Designing an antibody Fv against an actinomycete carrier domain-containing protein

Target, a carrier domain-containing protein from Actinomycetes: MTDVGVPGRGELARIIREAVSDVLGTDPEEIEETTDLRAEFRIDSLELMDIGARLETALRVALPVSDLTEAVTVGEAIDLVLSRLERPA

Starting Fv: VH: EVQLLESGGGLVQPGGSLRLSCAASGFTFSSSFMAWVRQAPGKGLEWVSRIDPLTLWTHYADSVKGRFTISRDNSKNTLYLQMNSLRAEDTAVYYCAGERKDRVIEGGGSGYYVIEHWGQGTLVTVSS VL: DIQMTQSPSSLSASVGDRVTITCRASQSVGSRLAWYQQKPGKAPKLLIYKASTLYTGVPSRFSGSGSGTEFSLTISGLQPDDFATYYCQQDLRVPTTFGQGTKVEIK

Modelled complex:
């Protein structure tokens, strides 16, 4: 069963890039789908938790930090979040 | 009073090894981000490595990756830098650095790391 | 790596002068920029972080501004204690990098 309120991938990508850029303190344009946050930015687990909490609020989805750390790139994180939004309850 | 006291510097031949130590006091070492920053004689500052107190994730400058290892012993309040395969360009004063992560007032994590505390440095000279 | 380029590399000034040091990043670092002061034979000291936030105990004659790729440190009313080398540092991207330094000398 597909959630009727699921954003398209493009809108989801925008939401995720803004959450990441807000936590890091940079422009969303600096965050691309190929970006590996841990390899490219000074980021820690507290910042990942903050990003996750922002996404959980914006999207009404559960996103434990352990799930977010499985994604290497932002594009993989977008796909992970999209799959969580599309899963039936 | 916060104190960072480096030791273990000295003269070493190219290809040799040294282990630097940094004794910390006056703050909660076990919850602090720690780093090494070096300065070649007459030159600017170069970040070398850091270690996260929570995850123990480490990062290295490309110039030292594979040769240097940062580690910490919380029971001794001590930071270490194991330096292997030393080269002439590694000659520098090595500073132990205590980083504070700046947080916004509402308690969210900003990604702002600052080097709040510096030791006085220990000189490493790599020369034949 | 993000290259941080400071300008000028050195300057001469008199007590009471207003001096401005600039720092340019090769790509945007947002506001994740710090300034340090270092005197000969001493460890650096933190002056400013988040581009414009004064560290505790730093005199108000120091100020920082900028975001993105262009930043400046201004000393309004230079004092004898301010003759030193100043470094900017970005901490957005790995590896964190410093500018090459700006030496402020007495005229």
């Amino acid at each position: 069963m597909t959630d009727v309120g699921v954003p398209g991938r493009g809108e989801l990508a925008r939401i995720i890039r803004e959450a990441v850029s807000d936590v890091l303190g940079t422009d969303p344009e600096e965050i691309e789908e190929t970006t590996d946050l841990r390899a490219e930015f000074r980021i820690d687990s507290l910042e990942l938790m903050d990003i996750g909490a922002r996404l959980e609020t914006a999207l009404r989805v559960a996103l434990p930090v352990s799930d977010l750390t499985e994604a290497v790139t932002v594009g993989e994180a977008i796909d992970l979040v999209l799959s969580r939004l599309e899963r039936p309850a | 009073e916060v104190q960072l006291l480096e030791s273990g510097g000295g003269l070493v031949q190219p290809g040799g090894s040294l282990r630097l130590s940094c004794a910390a006091s006056g703050f909660t070492f076990s919850s602090s981000f720690m780093a090494w920053v070096r300065q070649a004689p007459g030159k600017g500052l170069e970040w070398v490595s850091r270690i996260d107190p929570l995850t123990l994730w480490t990062h290295y400058a490309d110039s030292v990756k594979g040769r240097f290892t940062i580690s910490r012993d919380n029971s001794k309040n001590t930071l270490y830098l194991q330096m292997n395969s030393l080269r002439a360009e590694d000659t520098a004063v090595y500073y132990c650095a205590g980083e504070r992560k700046d947080r916004v007032i509402e308690g969210g994590g900003s990604g702002y790391y600052v080097i709040e505390h510096w030791g006085q440095g220990t000189l490493v000279t790599v020369s034949s | 790596d993000i290259q941080m380029t400071q300008s000028p590399s050195s300057l001469s000034a008199s007590v009471g002068d207003r001096v401005t040091i600039t720092c340019r990043a090769s790509q945007s670092v947002g506001s994740r920029l710090a300034w340090y002061q270092q005197k000969p034979g001493k460890a650096p000291k933190l002056l400013i972080y988040k581009a414009s936030t004064l560290y505790t105990g730093v005199p108000s004659r120091f100020s920082g501004s900028g975001s993105g790729t262009e930043f400046s440190l201004t000393i309004s009313g230079l004092q004898p204690d301010d003759f030193a080398t100043y470094y900017c540092q970005q901490d957005l991207r790995v590896p964190t990098t410093f500018g090459q330094g700006t030496k402020v000398e007495i005229k």

The site centres on the target's Phe41–Asp44 loop, which includes Arg42. Around it lie acidic Glu30, Glu40, Glu47 and Asp50 and hydrophobic Leu24, Leu46 and Leu48. Binder residues are marked VH or VL, numbered sequentially along each chain; unmarked residues are the target's. All structures and outcomes are computed, not measured.

1. Would phenylalanine in place of VH Pro53, arginine in place of VH Lys101 and lysine in place of VL Arg32 be expected to raise or lower binding? Raise it, most likely, making this the current lead. In CDR-H3, VH Arg101 keeps the Glu47 salt bridge, trades Asp44 for Asp50 and rests against Leu46. VL Lys32 touches Leu24 instead of hydrogen-bonding its backbone, and VH Phe53 makes no lasting contact. No substitution can be credited alone.

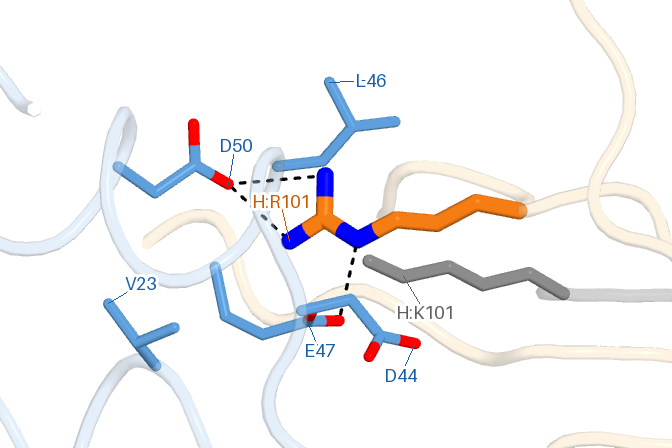
Arginine (orange) in place of VH Lys101 (gray), with target Asp44, Leu46, Glu47 and Asp50 (blue). In every panel, a dashed line is a polar contact in that particular model; the text counts only contacts that most of the models share.

2. Does valine in place of VH Trp57 render the binder less effective? Yes, far less, by prediction. This CDR-H2 tryptophan covers Arg38, Asp44, Leu48 and Thr69, whereas valine only grazes Arg38, probably being too small to span that surface.

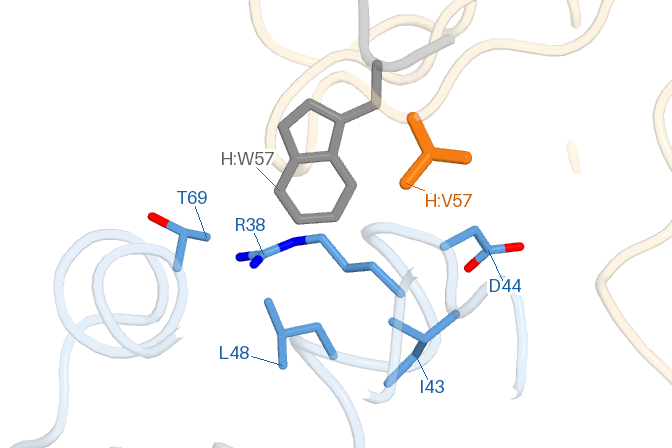
Valine in place of VH Trp57, with Arg38, Asp44, Leu48 and Thr69.

3. Is a variant with asparagine in place of VL Gly30, arginine in place of VL Lys32 and tyrosine in place of VL Leu92 predicted to bind better? No, comparably, so the lead stands. The tyrosine loses leucine's contacts with Leu24, Thr26 and Phe41 and its backbone bond to Arg42. The pose shifts, and new CDR-H2 contacts with Ser45 and Met49 may compensate.

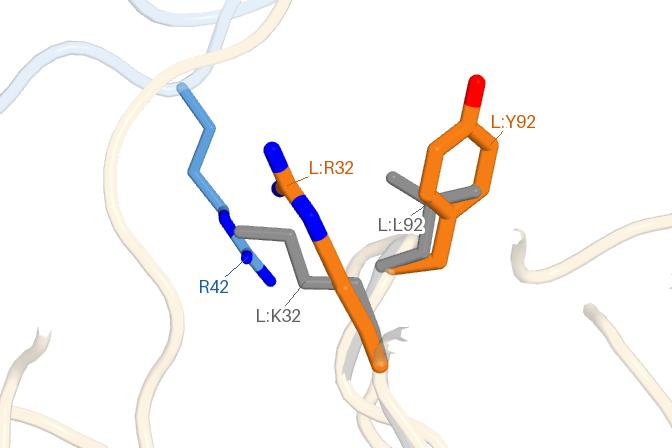
Tyrosine in place of VL Leu92 and arginine in place of VL Lys32, with Arg42, the old binder overlaid on the new pose.

4. Does asparagine in place of VL Ser28 strengthen binding? No, predicted binding weakens. Either residue merely brushes Glu30 from CDR-L1, so the contacts do not explain the loss.

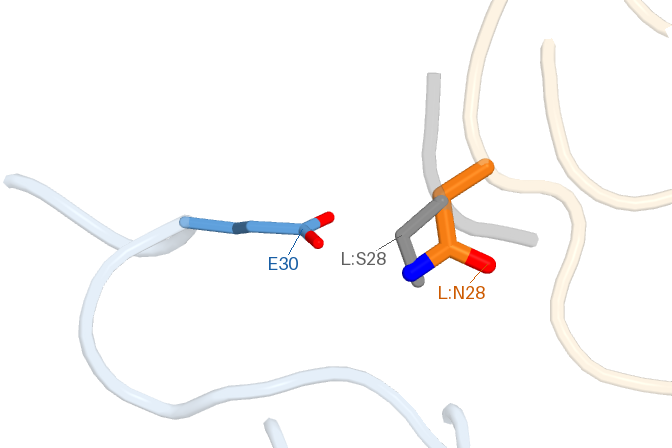
Asparagine in place of VL Ser28, with Glu30.

5. Should isoleucine in place of VH Thr55 and arginine in place of VL Lys32 raise or lower binding? They are expected to raise it, and both are kept. The larger, nonpolar isoleucine settles against Ser45 and Thr69. VL Arg32 regains the Leu24 backbone bond and forms a salt bridge to Glu47 as VH Arg101 loses its own. Either substitution could be responsible.

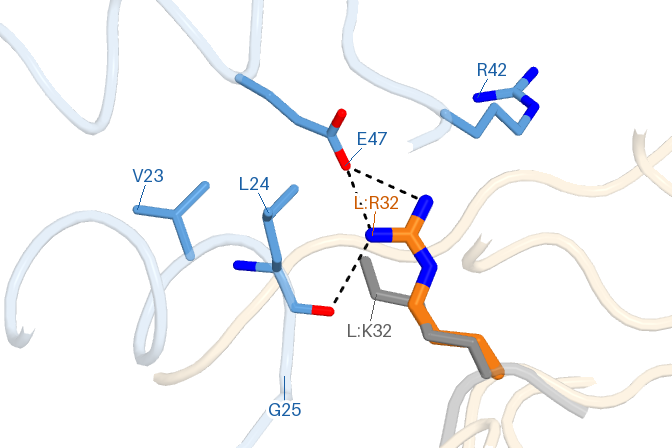
Arginine in place of VL Lys32, with Leu24, Arg42 and Glu47.

6. Does arginine in place of VH Ile115 make the binder less effective? No, it is modelled as more effective and joins the lead. Isoleucine had no stable contact, and arginine only approaches the like-charged Arg42, which explains no gain. Added positive charge may suit this acidic target overall.

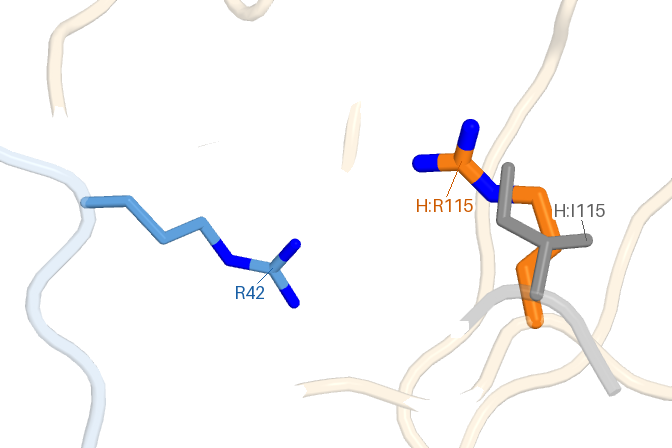
Arginine in place of VH Ile115, with Arg42.

7. Is aspartate in place of VH Glu116 predicted to give a better binder? No, a comparable one, and it is not kept. The charge is preserved, and neither side chain steadily engages the target, although neighbouring CDR-H3 residues lose contacts with Glu47.

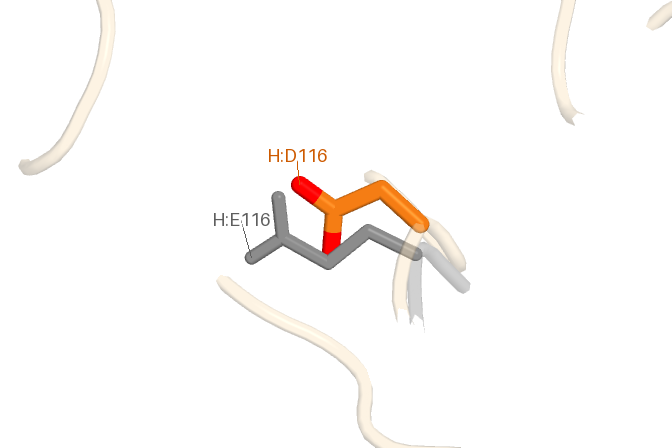
Aspartate in place of VH Glu116, with no target residue close enough to draw.

8. Do leucine in place of VH Phe53 and asparagine in place of VL Arg32 strengthen binding? No, computed binding gets weaker. Short, neutral asparagine loses the Glu47 salt bridge and the Leu24 backbone bond. That seems the likelier cause, since VH position 53 only skims the target either way.

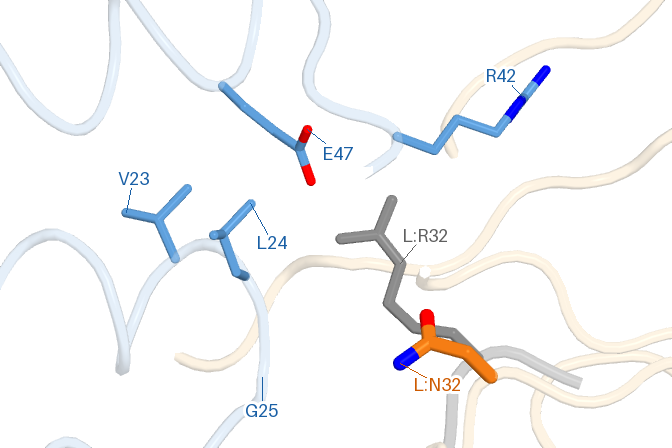
Asparagine in place of VL Arg32, with Leu24, Gly25 and Glu47.

9. Would threonine in place of VH Asp102 and lysine in place of VL Ser31 be expected to raise or lower binding? Raise it, most likely, and both carry forward. Neither position holds a direct contact before or after, while VH Arg101 switches from Asp50 to Asp44 and VH Glu99 lets go of Arg42. The contacts offer no clear explanation, but both substitutions make the binder more positive, as in step 6.

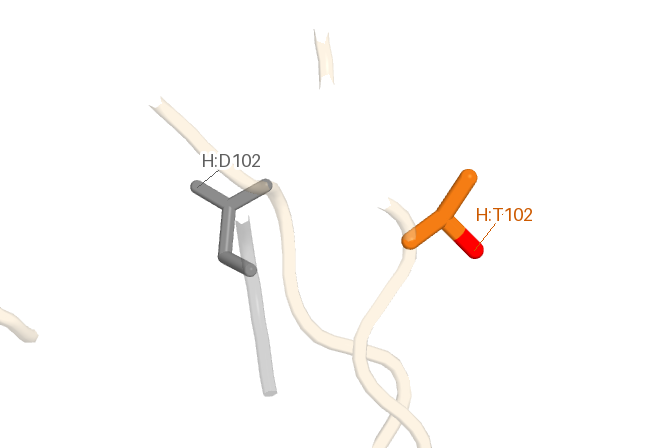
Threonine in place of VH Asp102, the old binder overlaid on the new pose, with no target residue near enough to draw.

10. Do tyrosine in place of VH Phe33 and tyrosine in place of VL Arg93 render the binder less effective? Yes, much less in the model. VL Tyr93 still meets Phe41 but forfeits salt bridges to Glu30 and Glu40. That is plausibly the main cost, as VH Tyr33 retains its contacts with Asp44 and Leu46 and adds a hydrogen bond to the latter's backbone.

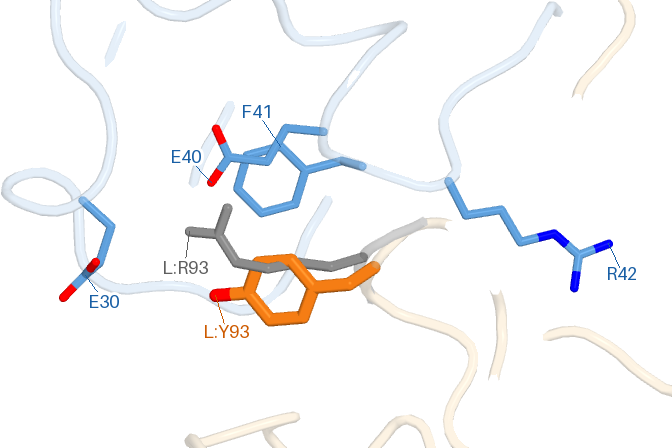
Tyrosine in place of VL Arg93, with Glu30, Glu40 and Phe41.

11. Is the variant with leucine in place of VH Phe33 and asparagine in place of VL Arg32 the better binder? No, it is predicted worse. Leucine touches Asp44 but misses Leu46. Asparagine bonds to the Gly25 backbone, giving up arginine's links to Leu24, Arg42 and Glu47. Both losses may contribute.

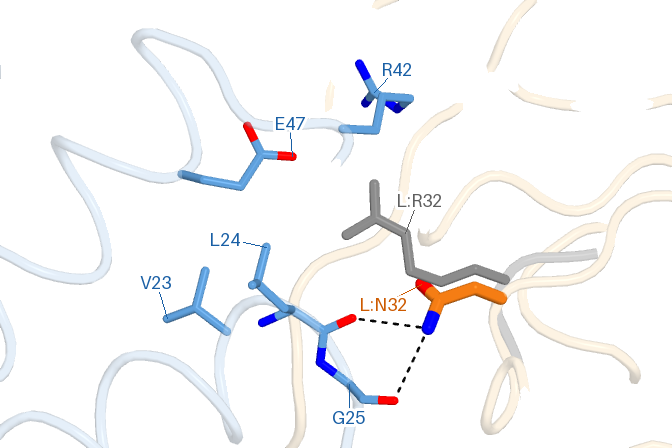
Asparagine in place of VL Arg32, with Leu24, Gly25, Arg42 and Glu47.

12. Do proline in place of VH Phe53, phenylalanine in place of VH Trp57 and tyrosine in place of VH Ile105 strengthen binding? No, predicted binding gets far weaker. Proline loses contact with Leu46, and VH Phe57, though still well surrounded, no longer reaches Thr69. VH position 105 stays unengaged. With step 2, this suggests that tryptophan's larger ring matters, though its share here is uncertain.

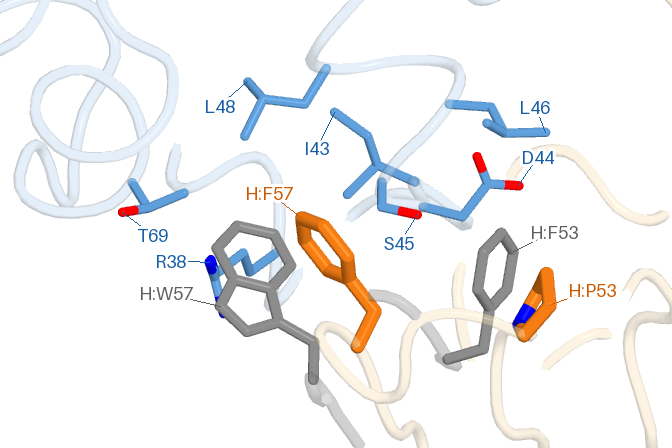
Phenylalanine in place of VH Trp57 and proline in place of VH Phe53, with Arg38, Leu46, Leu48 and Thr69.

13. Would proline in place of VH Arg50 be expected to raise or lower binding? Lower it, most likely. Arginine lies against Arg42, despite their like charges, and forms a salt bridge with Asp44. Proline does neither and may also distort the backbone at the base of CDR-H2.

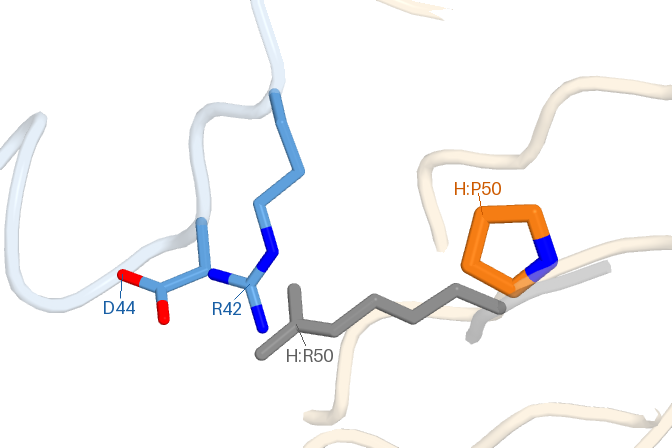
Proline in place of VH Arg50, with Arg42 and Asp44.

14. Do isoleucine in place of VH Phe33 and glutamine in place of VL Arg32 leave the binder less effective? Yes, according to the prediction. Isoleucine misses Leu46, as leucine did. Glutamine preserves the Leu24 backbone bond but not the Arg42 bond or Glu47 salt bridge, hinting that arginine's reach and charge count.

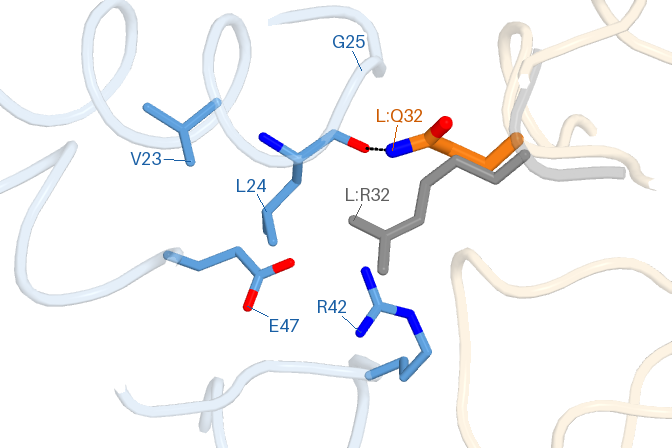
Glutamine in place of VL Arg32, with Leu24, Gly25, Arg42 and Glu47.

15. Is lysine in place of VH Phe33 predicted to make a better binder? No, a far worse one. This CDR-H1 lysine pairs with Asp44, but VH Arg50 and VH Arg101 lose their bridges to it. It also abandons Leu46 and brings positive charge near Arg42. Extra charge apparently cannot replace the ring's packing here.

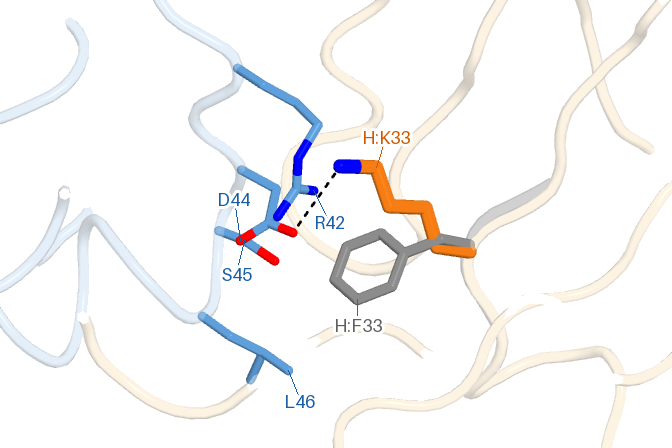
Lysine in place of VH Phe33, with Arg42, Asp44 and Leu46.

16. Do leucine in place of VH Arg50 and asparagine in place of VH Asp52 strengthen binding? No, modelled binding falls sharply. Leucine loses the Asp44 salt bridge and scarcely reaches Arg42, while asparagine keeps hydrogen bonds to Ser45 and adds one to the Ile43 backbone. Step 13 points to the lost arginine, but asparagine may share the cost.

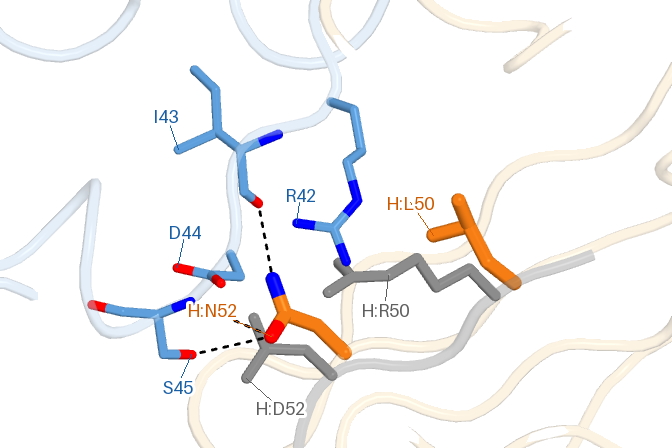
Asparagine in place of VH Asp52 and leucine in place of VH Arg50, with Arg42, Ile43, Asp44 and Ser45.

The best design is the lead from step 9, predicted to bind far better than the start, with a confidently modelled interface. It carries VH Phe53, Ile55, Arg101, Thr102 and Arg115, plus VL Lys31, with VL Arg32 restored.

Final Fv: VH: EVQLLESGGGLVQPGGSLRLSCAASGFTFSSSFMAWVRQAPGKGLEWVSRIDFLILWTHYADSVKGRFTISRDNSKNTLYLQMNSLRAEDTAVYYCAGERRTRVIEGGGSGYYVREHWGQGTLVTVSS VL: DIQMTQSPSSLSASVGDRVTITCRASQSVGKRLAWYQQKPGKAPKLLIYKASTLYTGVPSRFSGSGSGTEFSLTISGLQPDDFATYYCQQDLRVPTTFGQGTKVEIK

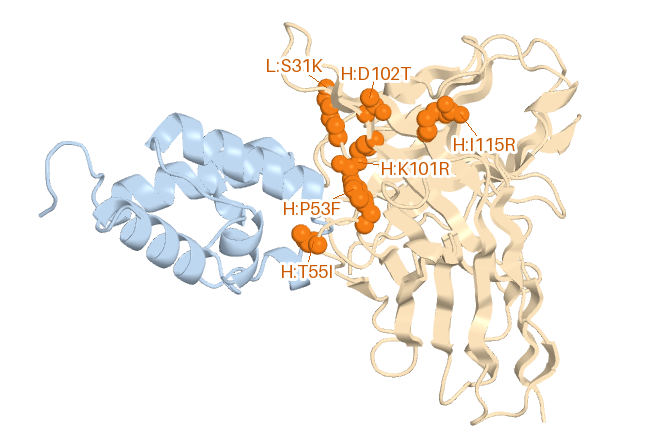
The final complex, target pale blue and binder pale orange, with side chains that differ from the start as orange spheres.

The predictions favor aromatic packing surrounded by well-placed arginines. Single substitutions give the clearest support for VH Trp57 across Arg38, Ile43, Leu48 and Thr69, VH Phe33 against Asp44 and Leu46, and VH Arg50 paired with Asp44. Combined substitutions suggest keeping VL Arg32 for Glu47, VL Arg93 for Glu30 and Glu40, VH Arg101 beside Asp44 and Leu46, and nonpolar VH Ile55 against Ser45 and Thr69. Added positive charge is favored at the margins of the interface. The predictions weigh against shrinking the aromatic residues, neutralizing the salt-bridging arginines, or putting lysine at VH position 33, beside the target's Arg42.